Engineer: The target is a bacterial protein containing a peptidase M17 leucyl aminopeptidase N-terminal domain: MRIKITTESLDTLNREGLVLGFFSDERPPKGYCGFVDWRLNGMISRELAEGRISGQFMEQILIATPPRIGPSKIILWGMGPVIELTYEKLYQTGFNLSQIMDGIGCTDFAFSLPAAGRCHLPVSGMTESMIRGCFDFLSRDIEKWATSSTTILANDSYLEDVLSGLHNFKLTTRDVSIIEIEGRPEEKFL

The starting design is this antibody Fv: VH: QVQLQQPGADLVRPGVSVKLSCKASGYTFDNHLFNWVKQRPGQGLEWIGMIDYEQESARLSQKFKDKATLTVDKSSSTAYMQLSSPTSEDSAVYYCARSDLKEPDKYYWGQGTLVTVSA VL: DIVLTQSPASLTVSLGQRATISCRASKSNKFPPSIYLEWYQQKPGQPPKLLIYRNSKLASGIPARFSGSGSRTDFTLTINPVEADDVATYYCQQLDDTTYTFGGGTKLEIK

How does it sit?

Analyst: All structures and binding effects here are computed, not measured. H: and L: mark the antibody's heavy and light chains, target residues have no prefix, and numbering is sequential along each chain.

The heavy chain covers target loops, with H:L33 on H120, H:M50 on I83 and H120, and H:L101 on R118 and C119. CDR-L1 lies against helices, with L:F31 on E88 and Y91 and L:Y36 hydrogen-bonded to the G125 backbone. L:D97 bonds to the Y87 backbone, while salt bridges join H:E54 to K30 and L:R54 to D161.

Engineer: What does L:P32D do in CDR-L1?

Analyst: Computed binding goes down sharply. Proline rests against Y87 and E128, whereas the aspartate design has no reliable pose. A negative charge beside E128 is probably unwelcome.

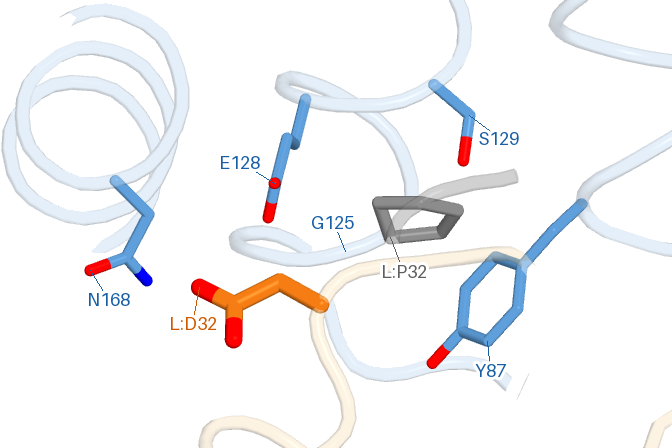
L:P32D on the earlier design's pose near Y87 and E128, with the old side chain gray, the new one orange and target residues blue. Each close-up shows one of several predicted models, with close polar atoms joined by dashes; the description keeps to bonds found in a majority of the models.

Engineer: And H:A58T in CDR-H2 with L:Y36F in CDR-L1?

Analyst: The predicted effect is strongly negative, and no dependable pose emerges. H:A58 only grazes I83, but L:Y36 lies on P122, S124 and G125. Phenylalanine lacks the hydroxyl for bonding to G125, a plausible cause, though the pairing prevents separate blame.

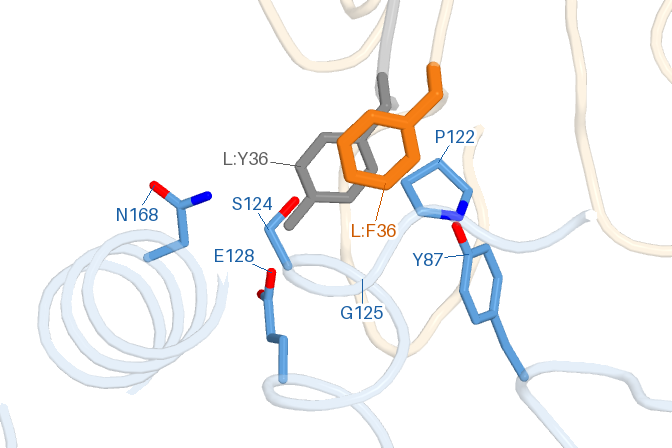
L:Y36F with P122, S124 and G125.

Engineer: How about L:Y36R with L:K57R in CDR-L2?

Analyst: This is expected to be a much weaker binder, with no trustworthy pose. L:K57 hardly reaches D161, and its replacement keeps the charge. I suspect the other mutation more, since flexible arginine replaces a flat ring against P122 and G125.

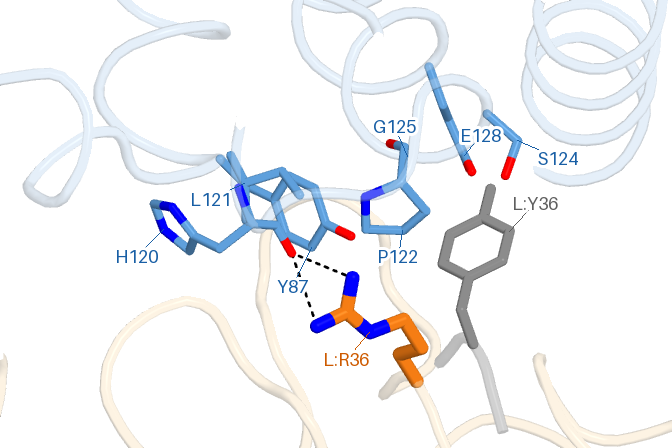
L:Y36R with P122, S124 and G125.

Engineer: What about H:K102P in CDR-H3?

Analyst: Computed binding goes up substantially, making this the running best. Lysine has no stable target contact, while proline settles against G117. Its ring may also stiffen the loop beside H:L101, reducing the cost of binding.

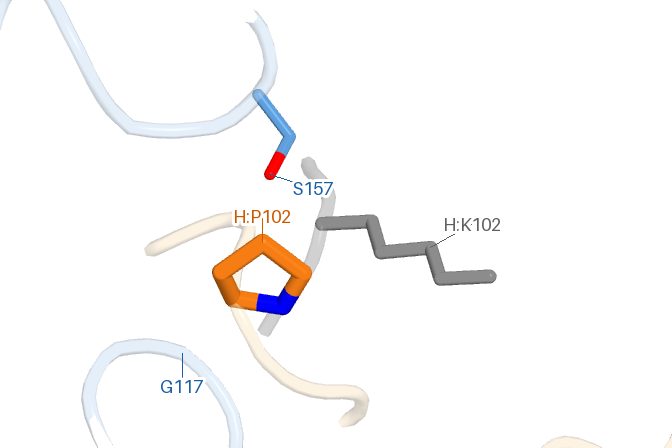
H:K102P with G117 and S157.

Engineer: Suppose we add H:S57V in CDR-H2 and L:P32L.

Analyst: The pair is predicted to be tolerated, with no real gain, so neither is kept. Valine touches I83 as serine does. Leucine extends proline's E128 contact to Y87 and G125, and L:P33 picks up R132. The contacts don't explain why this brings no benefit.

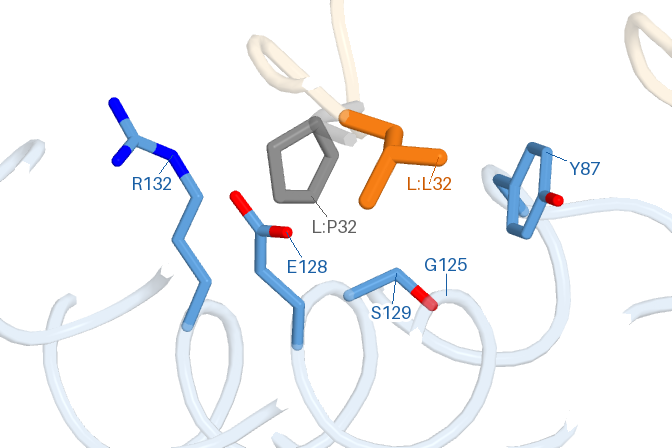
L:P32L with Y87, G125 and E128.

Engineer: What happens with H:Q55L in CDR-H2 and L:L37I in CDR-L1?

Analyst: They are expected to enhance affinity, and both join the running best. Glutamine at H:55 touches only D25 in the preceding model, while leucine reaches D25, E26 and V82. Nonpolar packing on V82 may help. L:37 has no lasting target contact either way, but an indirect contribution remains possible.

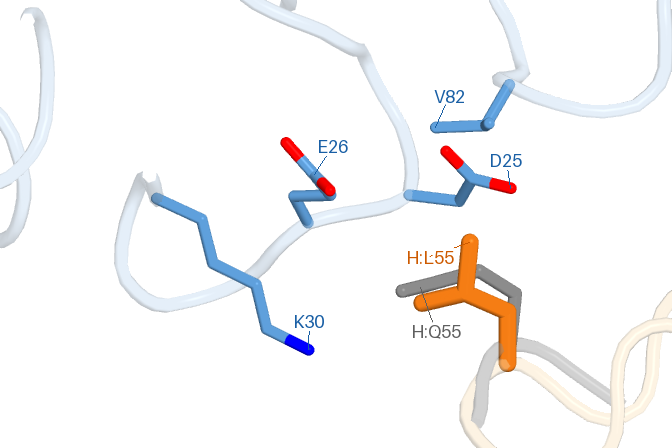
H:Q55L with D25, E26 and V82.

Engineer: And L:D97Y in CDR-L3?

Analyst: It is predicted to be severely damaging. Aspartate sits against T86 and Y87 and hydrogen-bonds to the Y87 backbone, while tyrosine leaves no credible pose. A small carboxylate suits an exposed backbone NH, and a bulky ring probably cannot reproduce that fit.

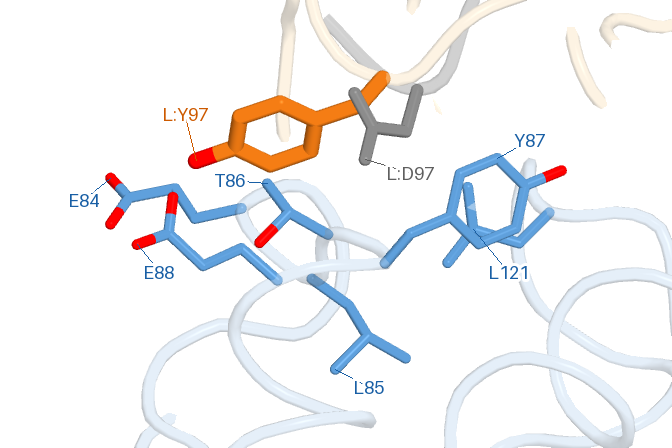
L:D97Y on the earlier design's pose, near T86 and Y87.

Engineer: What does H:S57A do?

Analyst: Computed binding is essentially unchanged, and serine stays. Alanine meets I83 just as serine and valine do, suggesting that the hydroxyl is dispensable.

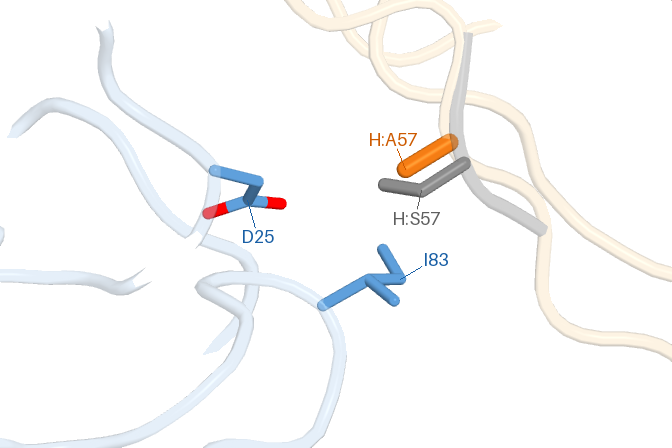
H:S57A with D25 and I83.

Engineer: How do H:L55E and L:P33K in CDR-L1 fare?

Analyst: Expect a far weaker binder. The pose shifts, and H:55 trades D25, E26 and V82 for a glancing touch on F189 and L190. L:33 leaves Y87 and G125 and only brushes E88. L:F31 swaps E88 for R132, and H:R59 loses its packing on I83. Glutamate may be repelled by D25 and E26, although lysine could also be responsible.

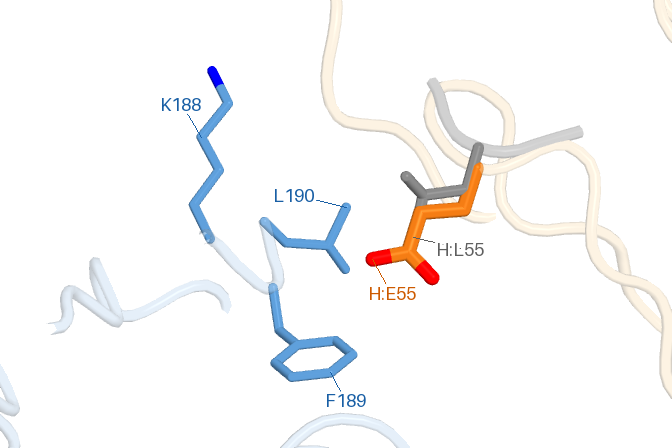
H:L55E near F189 and L190, with the old binder overlaid on this design's pose.

Engineer: What about H:L101R in CDR-H3 with L:D97K?

Analyst: Computed binding goes down steeply, and the antibody docks differently. H:101 leaves R118 and C119 to bond with the V176 backbone. L:97 abandons T86 and Y87 for N168 and a salt bridge to E128. Arginine beside R118 or the charge reversal at L:97 could each disfavor the original pose.

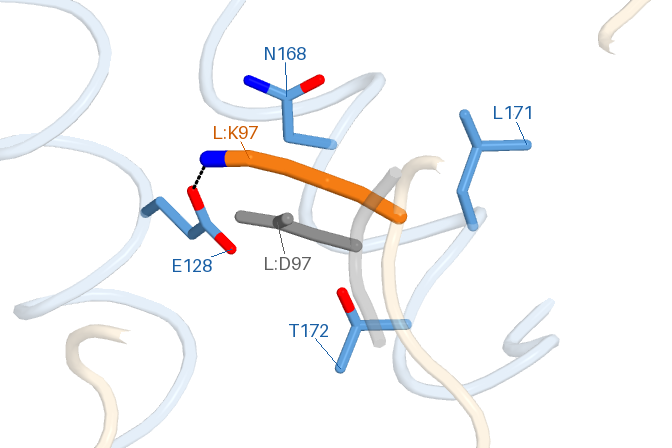
L:D97K near E128 and N168, with the old binder overlaid on this design's pose.

Engineer: And H:M50R in CDR-H2 with L:P32G?

Analyst: The pair is expected to reduce affinity greatly. In a different pose, H:50 moves from I83 and H120 to L171. L:32 gives up packing on E128 and R132 and a backbone bond to S129, only skimming Y91 and R132. Burying a charge against I83 may be costly, and glycine may loosen CDR-L1.

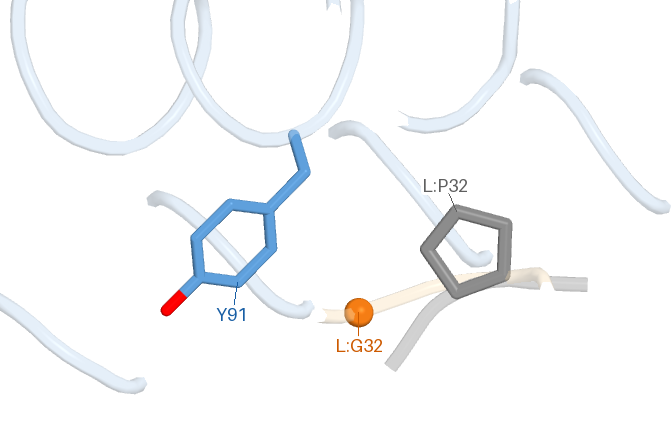
L:P32G near Y91, with the old binder overlaid on this design's pose.

Engineer: What does L:P33D do?

Analyst: The predicted effect is neutral, so it is not retained. Proline lies on Y87 and G125. Aspartate instead touches T172 and bonds to E128 through its own backbone, while L:F31 gains S129. Replacing proline frees a backbone NH, but charge near E128 may offset that benefit.

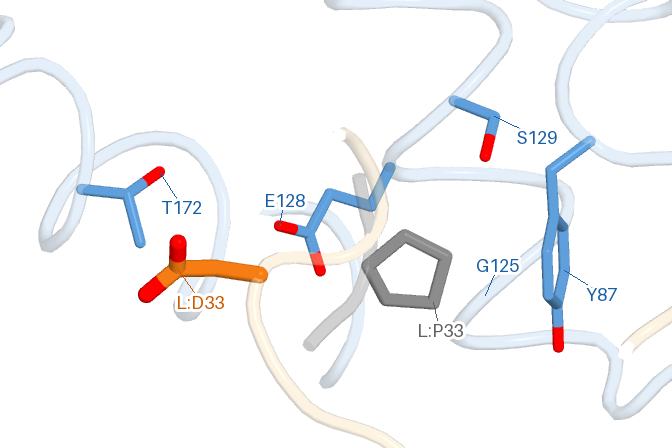
L:P33D with Y87, G125, E128 and T172.

Engineer: How about H:L55F with L:D97A?

Analyst: The predicted effect is heavily negative, and the binding arrangement changes. H:55 leaves D25, E26 and V82 and scarcely meets K170, while L:97 moves from T86 and Y87 to N168. Alanine's side chain cannot hydrogen-bond, so bulk may not be the only concern at L:97, though the larger phenylalanine clouds that inference.

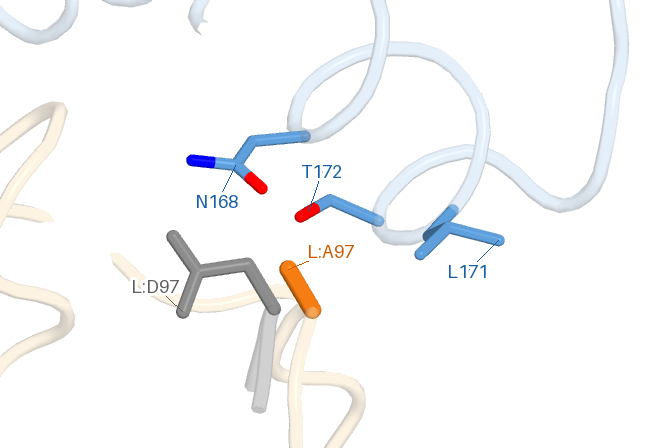
L:D97A near N168, with the old binder overlaid on this design's pose.

Engineer: And L:S34N in CDR-L1 with L:D97F?

Analyst: This design is predicted to be highly damaging to binding. The antibody sits differently, with L:34 exchanging a faint E128 contact for a backbone bond to R132. Phenylalanine at L:97 finds no consistent partner. Given the tyrosine result, losing aspartate's hold on Y87 is the likelier cause.

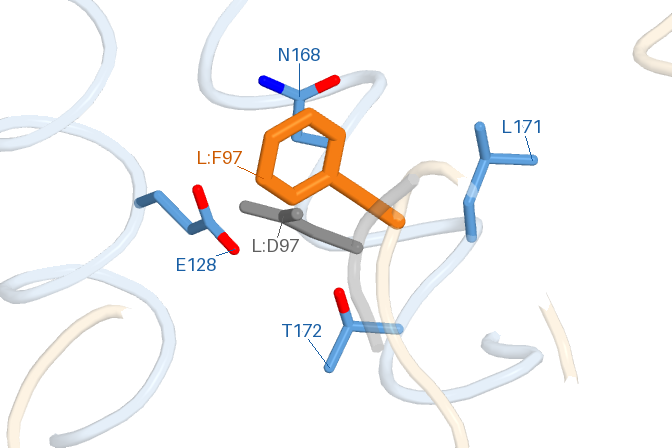
L:D97F near E128 and N168, with the old binder overlaid on this design's pose.

Engineer: What happens with L:P32I and L:P33T?

Analyst: The combination is predicted to be advantageous and becomes the running best. L:32 gives up E128, R132 and its S129 bond, and isoleucine takes over the Y87 and G125 surface from L:P33. Threonine touches T172, bonds to E128 through its backbone, and adds side-chain hydrogen bonds to E128 and R132. Its hydroxyl can both donate and accept, which may distinguish it from aspartate, but neither mutation earns the credit alone.

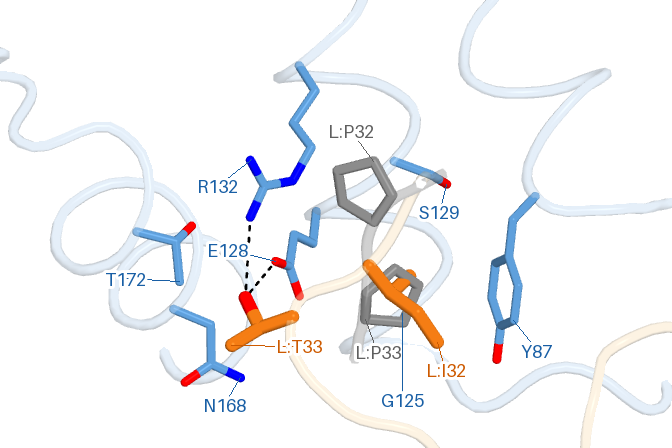
L:P32I and L:P33T with Y87, G125, E128, R132 and T172.

Engineer: What about H:L33M in CDR-H1?

Analyst: Computed binding stays about level, and leucine remains. Leucine sits against H120, while methionine only brushes H120 and I83. Either nonpolar side chain seems adequate.

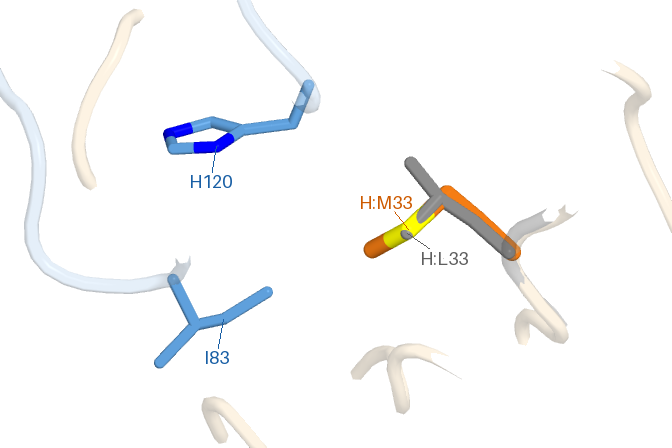
H:L33M with I83 and H120.

Engineer: And L:F31R with L:Y36R, both in CDR-L1?

Analyst: They are expected to reduce affinity drastically, with no convincing pose. L:F31 covers Y87, E88 and Y91, while L:Y36 rests on P122 and bonds to S124 and the G125 backbone. Arginines might seem suited to the nearby glutamates, but probably cannot replace the packing of these rings.

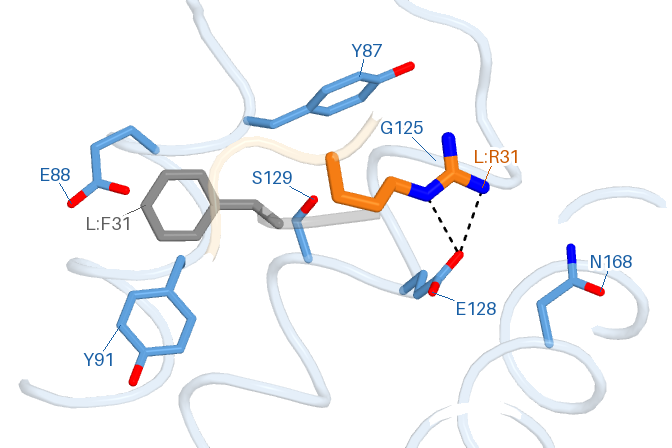
L:F31R with Y87, E88 and Y91.

Engineer: Which design comes out best overall?

Analyst: It carries H:Q55L, H:K102P, L:P32I, L:P33T and L:L37I. It has a confidently modelled interface and is expected to be a much stronger binder than the start: VH: QVQLQQPGADLVRPGVSVKLSCKASGYTFDNHLFNWVKQRPGQGLEWIGMIDYELESARLSQKFKDKATLTVDKSSSTAYMQLSSPTSEDSAVYYCARSDLPEPDKYYWGQGTLVTVSA VL: DIVLTQSPASLTVSLGQRATISCRASKSNKFITSIYIEWYQQKPGQPPKLLIYRNSKLASGIPARFSGSGSRTDFTLTINPVEADDVATYYCQQLDDTTYTFGGGTKLEIK

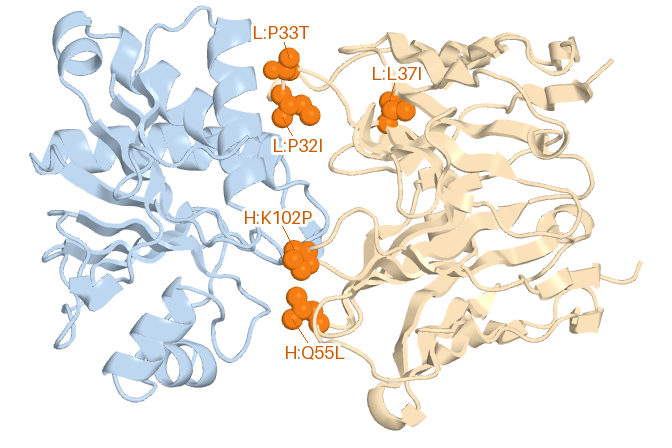
The final complex, with the target pale blue, the binder pale orange and side chains that differ from the start as orange spheres.

Engineer: What does this target want from a binder?

Analyst: The predictions favor nonpolar heavy-chain packing: proline at H:102 against G117, leucine at H:101 on R118 and C119, methionine at H:50 on I83 and H120, and leucine at H:55 by V82. H:57 accepts small residues, and H:33 takes leucine or methionine.

On the light chain, they favor aspartate at L:97 for the Y87 backbone, aromatic rings at L:31 and L:36 with the tyrosine hydroxyl kept, and isoleucine at L:32 paired with threonine at L:33 for E128 and R132. The best design also retains the H:R59 bond to the I83 backbone and the L:R54 salt bridge to D161.

They argue most directly against aspartate at L:32 and tyrosine at L:97. With less certainty, because the mutations come in pairs, they also disfavor other replacements of L:D97, removing the L:Y36 hydroxyl, and putting charges at H:50, H:55, H:101, L:31 or L:36.